Reviewing a minibinder against archaeal Alba

Target sequence: MDSQLDTIRVGKKEVWAYVTACITSFNSGCKELTIRARGSAISKAVDVVNSLERSFLRKVEVKEIKISSDELDDGNKKVWKSAIEIKIAVS

Starting binder sequence: DEEKEAIQFFNIIKRKAAEGNVEAVRQFLLFAAEGNMKFTGKVKEAFREVIKEAQKNLDKEEVKKILREVREKGSEDMRKIVEEFLQ

The predicted pose of the binder on its target:
């Protein structure tokens, strides 16, 4: 139940909004976050993670990176989209 | 709401400035400059507070470099505010 509380799904917002969300979660006591993105949003997700690593006084560590191909079935058409899942933690 | 998110983002930058973290201040201000951010009066005030905090806590030449980069890349709203501080 609620594994989504530690997950940030990168979509159409600007990078600064996702960085804000990550930092807010860490400041609220969260120790680990999962950043998810598909397709063209993957580059943005990497930008978010890179900016967090450069900006903290505390060390931000990339714990795990998973890549996959998600099958999306919208109507009668199969579409495969590249996906990434990046787990980050603060120490 | 977009206004609240922008204010919160600038408050994070202000904290990084108070902590002496030049790289975080530079990186995050450039995100704001290159991003699509709506500048209400409250957001403008939050941005001014970041610059004041940076001038107080960071090396003055580093702050000038950051402000010149923001002036070059930022929106008209950001440029006008930065120019108040680069006189």
């Amino acid at each position: 139940m609620d594994s989504q509380l530690d997950t940030i799904r990168v979509g159409k917002k600007e990078v600064w909004a996702y960085v804000t969300a990550c930092i807010t979660s860490f400041n609220s006591g969260c120790k680990e976050l999962t950043i998810r993105a598909r397709g063209s949003a993957i580059s943005k997700a990497v930008d978010v993670v890179n900016s967090l690593e450069r900006s903290f006084l505390r060390k931000v560590e990339v714990k795990e990176i998973k890549i996959s191909s998600d099958e999306l079935d919208d109507g009668n058409k199969k579409v495969w989209k590249s996906a990434i899942e990046i787990k980050i933690a603060v120490s | 709401d977009e206004e609240k998110e922008a204010i919160q983002f600038f408050n994070i930058i202000k904290r990084k400035a108070a902590e002496g973290n030049v790289e975080a201040v530079r990186q995050f201000l450039l995100f704001a400059a290159e991003g699509n951010m709506k500048f209400t009066g409250k957001v403008k005030e939050a941005f001014r507070e970041v610059i004041k905090e940076a001038q107080k806590n960071l090396d003055k030449e580093e702050v000038k470099k950051i402000l010149r980069e923001v002036r070059e890349k930022g929106s008209e709203d950001m440029r006008k505010i930065v120019e108040e501080f680069l006189q």

The target is the archaeal DNA/RNA-binding protein Alba, and the binder is a helical protein of 87 residues. The site is mostly helical, taking in Alba's V15, W16, A17, V19, T20, I23, T24, S51, R54 and S55, with K13, E14, F56 and L57 at its edges. The binder meets it with its first two helices and the loops that follow them. All structures and effects on binding described here come from computation, not experiment.

The first candidate changes E to K at position 5, and is predicted to be neutral. In the binder's first helix, E5 forms a salt bridge with Alba's K13 and rests against its W16. With the charge reversed, the binder adopts a different pose in which K5 touches the target's F56. The starting sequence remains the working design.

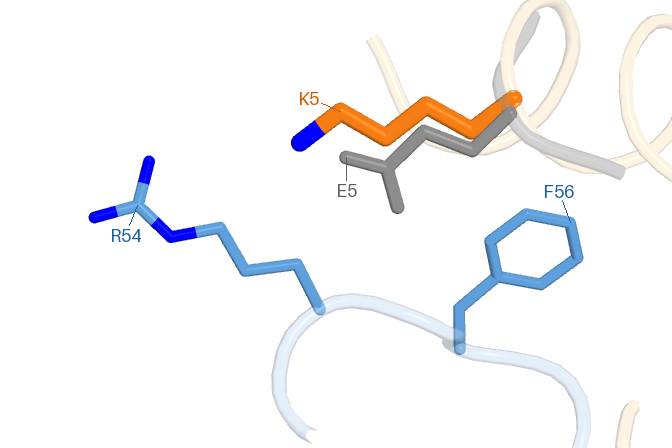
E to K at position 5 near Alba's R54 and F56, with the old binder laid onto the new pose; old side chains are gray, new ones orange and target residues blue. Dashes in these pictures mark polar contacts in a single prediction; some don't hold up in repeat predictions, and the text doesn't count them.

Changing G to K at position 35 is predicted to be deleterious. This loop glycine only grazes Alba's E14 and W16, and with lysine the binder cannot be placed reliably. The loop may need glycine's backbone freedom, or may lack room for a side chain.

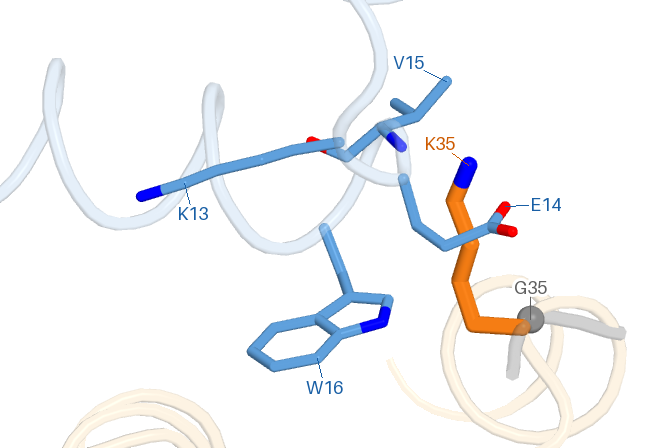
G to K at position 35, laid onto the earlier pose beside Alba's K13, E14, V15 and W16.

The next candidate combines E to N at position 19 with F to W at position 28, and comes out behind in the prediction. The binder's E19 lies against Alba's L57, while F28, in the second helix, covers the target's V19, I23 and S55. The new pose is uncertain. Tryptophan may be too bulky for that patch, but its effect cannot be separated from the asparagine's.

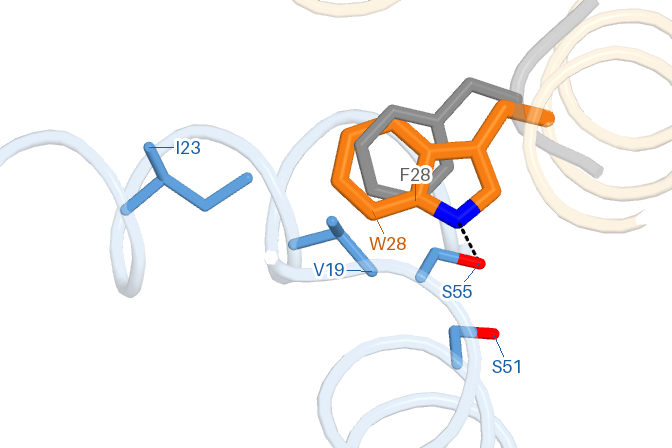
F to W at position 28, with Alba's V19, I23, S51 and S55.

With Q to T at position 8, predicted affinity increases. Q8, in the first helix, touches Alba's T20 and hydrogen-bonds to its T24. Threonine keeps the T20 contact and gives up the hydrogen bond, while the binder's A6 gains a contact with the target's W16. The shorter side chain may let the helix settle closer. This becomes the working design.

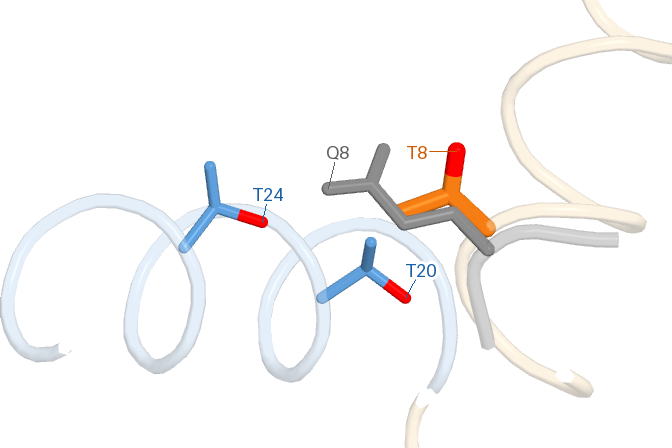
Q to T at position 8, with Alba's T20 and T24.

Substituting F to S at position 9 is predicted to be strongly deleterious. F9 lies against the indole ring of Alba's W16, and the serine variant has no dependable pose. A small polar side chain probably leaves too much of that ring uncovered.

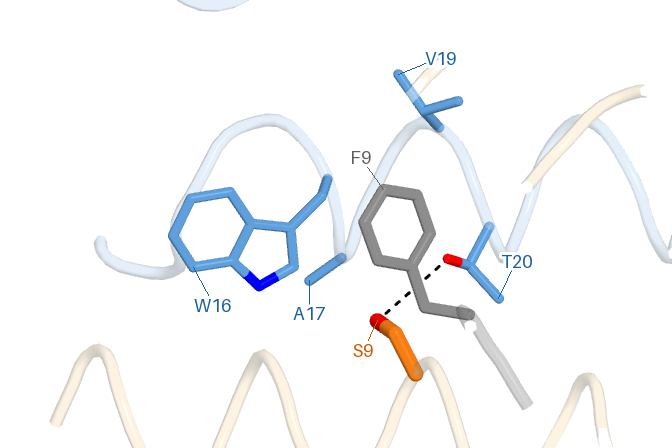
F to S at position 9, with Alba's W16, A17, V19 and T20.

Pairing F to V at position 9 with F to I at position 31 puts the candidate far behind in the prediction. Besides the F9 contact with Alba's W16, this disturbs F31, which reaches from the second helix to the target's V15, V19 and S51. No clear binding arrangement emerges. Both replacements are hydrophobic, but they branch close to the backbone and may fit these surfaces or their own helices poorly.

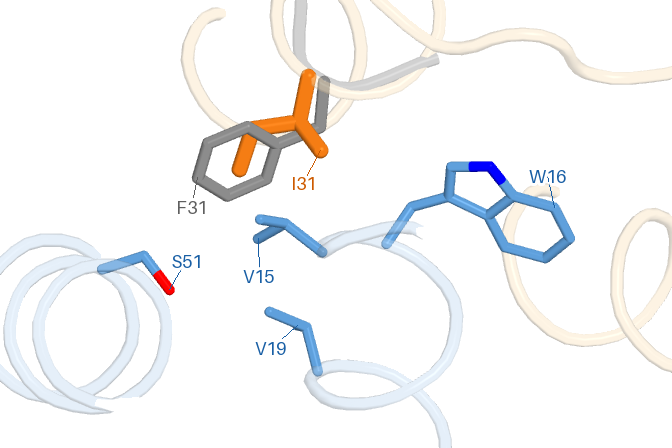
F to I at position 31, laid onto the earlier pose beside Alba's V15, W16, V19 and S51.

For F to E at position 9 together with A to S at position 24, predicted affinity decreases sharply. Glutamate puts a charge where phenylalanine covered Alba's W16, and serine adds a hydroxyl where the second helix meets the target's S55. The pose is unresolved. The glutamate is the likelier cause, given the earlier result with a polar residue at position 9, though it is not tested alone.

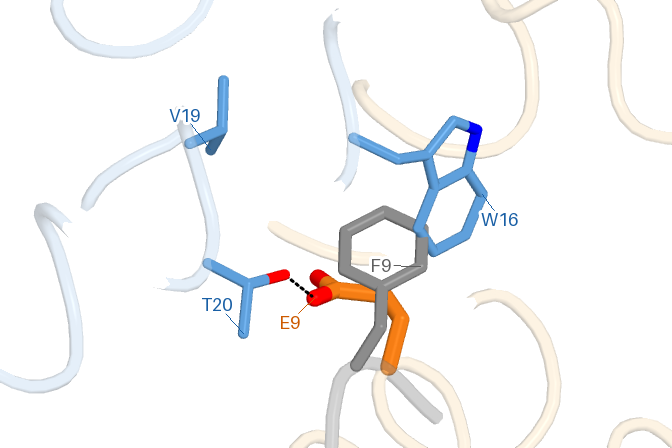
F to E at position 9, with Alba's W16, V19 and T20.

The combination of K to Y at position 16 and K to V at position 73 is predicted to be deleterious. The binder's K16, in the first helix, only brushes Alba's F56 and L57, and tyrosine makes a firmer contact with L57. However, the binder's F31 loses the target's V15 and V19. Position 73, in the fourth helix, has no lasting contact with Alba either way, so any effect from it is probably indirect.

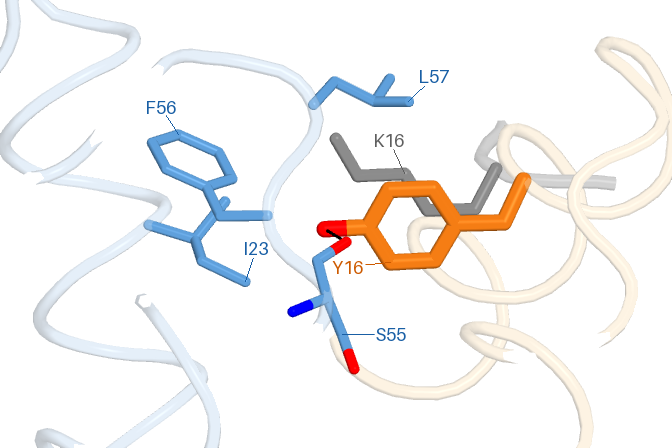
K to Y at position 16, with Alba's I23, S55, F56 and L57.

A candidate with F to L at position 9 and F to L at position 28 comes out far behind in the prediction. The original rings cover Alba's W16 and its V19, I23 and S55, respectively, and without them the binder has no reliable placement. Leucine preserves hydrophobic character, but shrinking both may spoil the fit while the other interface residues stay as they are.

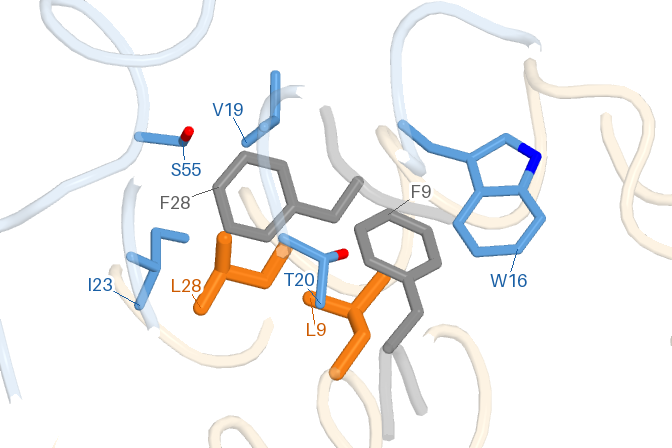
F to L at positions 9 and 28, with Alba's W16, V19, T20, I23 and S55.

Combining E to A at position 23 with F to A at position 31 is predicted to be strongly deleterious. The binder's E23, in the second helix, makes only marginal contact with Alba's R54 in the working design, whereas F31 covers V15, V19 and S51. The variant's pose is uncertain. Emptying the hydrophobic contact at position 31 seems the more likely cause.

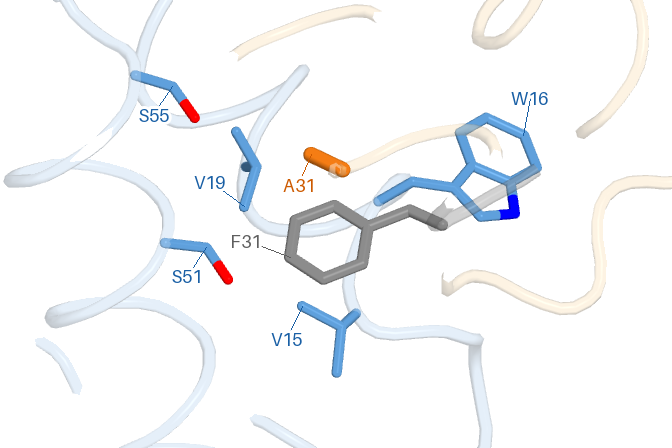
F to A at position 31, with Alba's V15, W16, V19, S51 and S55.

With T to N at position 8 and F to R at position 9, predicted affinity decreases. The binder shifts to another pose, and N8 holds no steady contact where threonine met Alba's T20. R9 lies against the target's R54 and F56 instead of W16, bringing like charges together. Both the lost contacts and the repulsion could contribute.

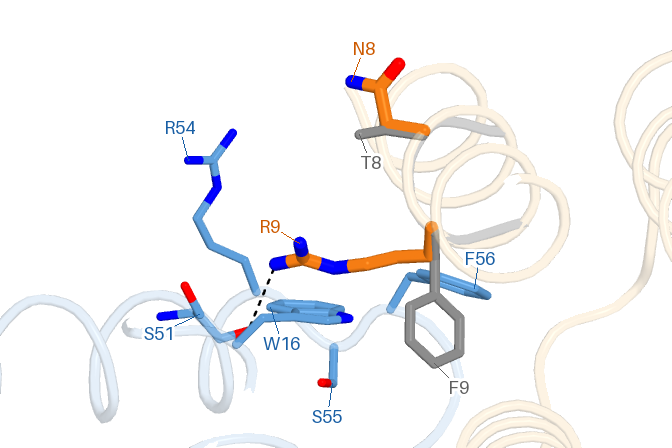
T to N at position 8 and F to R at position 9, with the old binder laid onto the new pose near Alba's W16, R54 and F56.

Next, F to L at position 9 is paired with F to L at position 31, and the candidate comes out ahead in the prediction. L9 keeps the contact with Alba's W16, and L31 retains V15 and V19 while exchanging S51 for W16. The binder's E2 also reaches the target's W16, and its Q27 reaches S55. In return, the binder's I12 loses T20, its E19 loses L57, and its N21 loses a hydrogen bond to the S55 backbone. The leucines seem to let the binder reseat around the tryptophan, and both enter the working design.

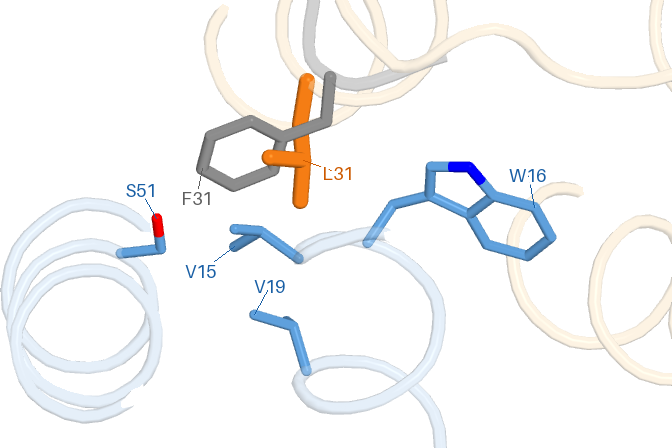
F to L at position 31, with Alba's V15, W16, V19 and S51.

Changing E to T at position 5 along with N to G at position 21 is predicted to be beneficial. T5 gives up the salt bridge to Alba's K13 but lies against W16, A17 and T20, a surface that suits a compact, partly nonpolar side chain. The loop residue N21 only skims the target's L57, and glycine makes no lasting contact. The binder's A24 also gains L57, and its N36 gains E14. Both substitutions are carried forward, with their separate contributions unknown.

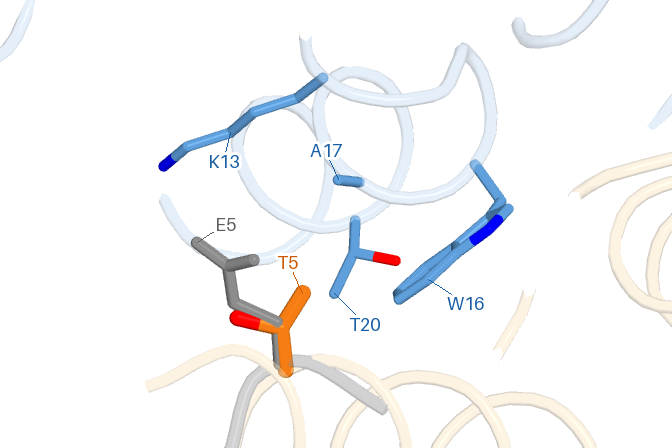
E to T at position 5, with Alba's K13, W16, A17 and T20.

For G to T at position 35, predicted affinity decreases steeply. Glycine again has only a light contact with Alba's E14 and W16, and its replacement leaves the pose in doubt. Lysine and threonine differ greatly, so the two results suggest a need for glycine's small size or flexibility.

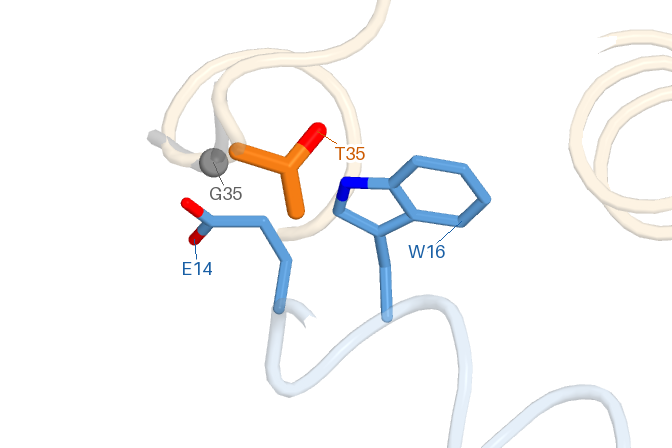
G to T at position 35, laid onto the earlier pose beside Alba's E14 and W16.

The next candidate makes K to Y at position 16, A to S at position 24 and F to L at position 28, and predicted affinity increases. Where lysine grazed Alba's F56, tyrosine lies against both F56 and L57. The binder's position 24 trades its L57 contact for a hydrogen bond to the target's S55 backbone. L28 keeps I23 and S55, and the binder's L31 gains S51. Each substitution appeared earlier in a candidate that fell behind, so their value probably depends on the surrounding residues. All three join the working design.

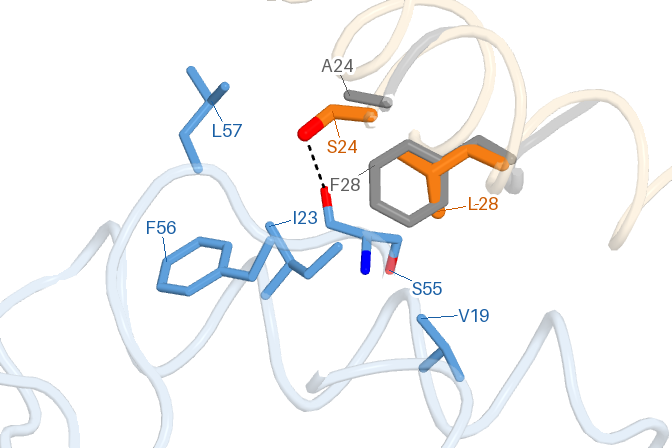
A to S at position 24 and F to L at position 28, with Alba's V19, I23, S55, F56 and L57.

Reverting L to F at position 31 is predicted to be strongly deleterious. Leucine contacts Alba's V15, W16, V19 and S51, but phenylalanine keeps only S51. The binder's loop residue N36 also loses its hydrogen bonds to the target's E14 and W16. The ring present at the start apparently no longer fits the reseated interface.

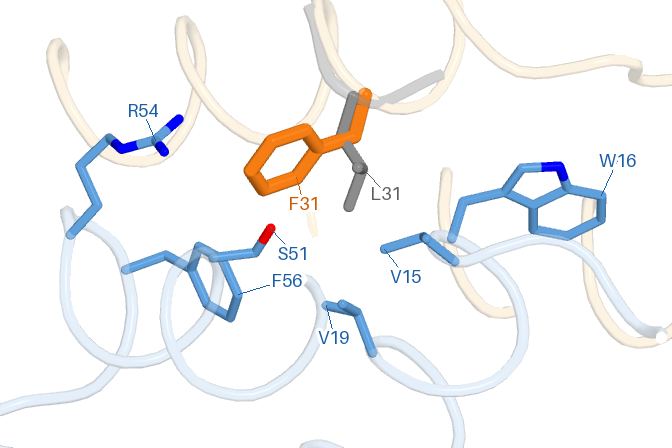
L to F at position 31, with Alba's V15, W16, V19, S51, R54 and F56.

With L to Y at position 31 and N to K at position 36, the candidate comes out far behind in the prediction. Y31 touches Alba's S51 and hydrogen-bonds to its backbone, but leaves V15, W16 and V19. K36 preserves the backbone hydrogen bonds to the target's E14 and W16 while losing asparagine's additional bond to E14, and the binder's Q27 loses its hydrogen bond to R54. The resemblance to the phenylalanine result points toward tyrosine, although lysine may contribute.

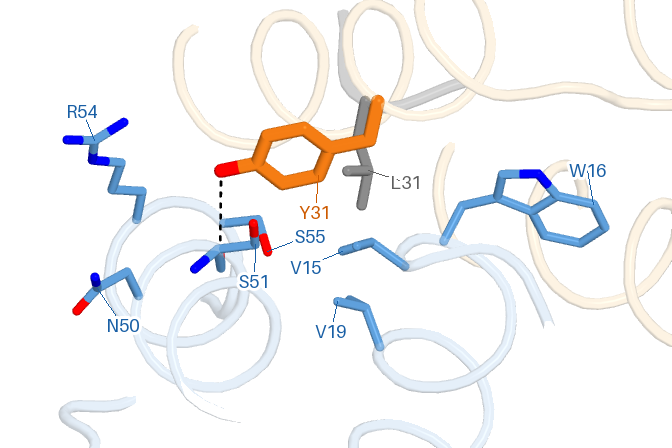
L to Y at position 31, with Alba's V15, W16, V19, S51 and R54.

Substituting L to H at position 31 brings a large decrease in predicted affinity. Histidine touches and hydrogen-bonds to Alba's S51, but it too leaves V15, W16 and V19. The binder's S24 gains contact with the target's S55, while its N36 loses a backbone hydrogen bond to E14. A polar bond appears to be a poor exchange for leucine's hydrophobic fit.

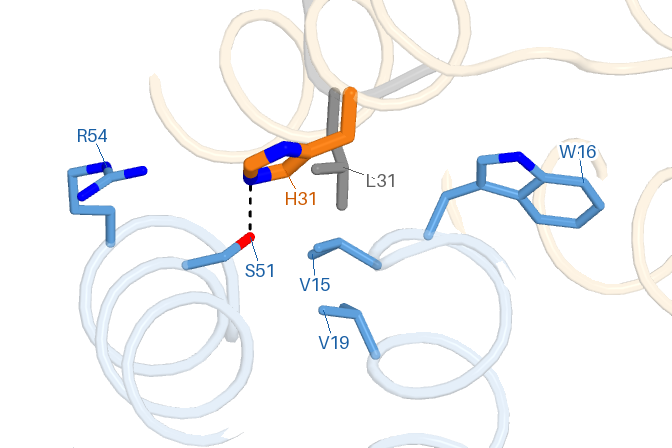
L to H at position 31, with Alba's V15, W16, V19, S51 and R54.

The best design overall is therefore the working design carrying T5, T8, L9, Y16, G21, S24, L28 and L31. It comes out far ahead of the start in the prediction, and its interface is modelled with confidence.

Final binder sequence: DEEKTAITLFNIIKRYAAEGGVESVRQLLLLAAEGNMKFTGKVKEAFREVIKEAQKNLDKEEVKKILREVREKGSEDMRKIVEEFLQ

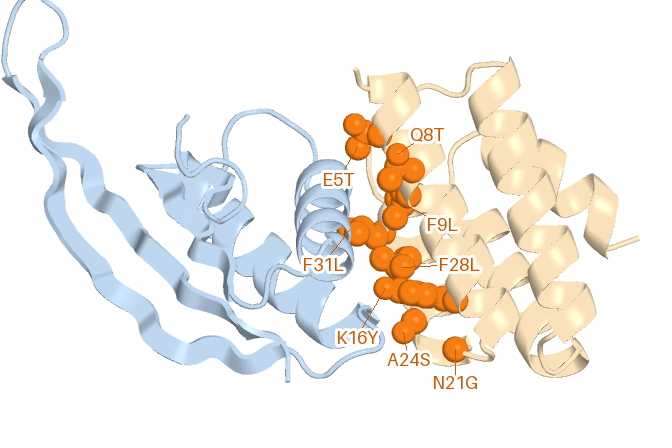
The final complex, with Alba pale blue, the binder pale orange and the side chains that differ from the start as orange spheres.

The predictions favor a binder that surrounds Alba's W16 and covers the neighboring V15, V19, T20 and I23. On the binder, that means compact threonines at positions 5 and 8 and hydrophobic residues at 9, 12, 28 and 31, with E2, A6 and M37 adding cover for the tryptophan. Leucine suits positions 9, 28 and 31 together, and the evidence for it is most direct at 31. At the edges, the favored design sets its Y16 against the target's F56 and L57, and hydrogen-bonds through S24 to the S55 backbone, through Q27 to R54, and through N36 to E14 and W16. The predictions argue against replacing the binder's G35, putting polar or charged residues at position 9, or placing a ring at position 31 once the surrounding leucines are in place.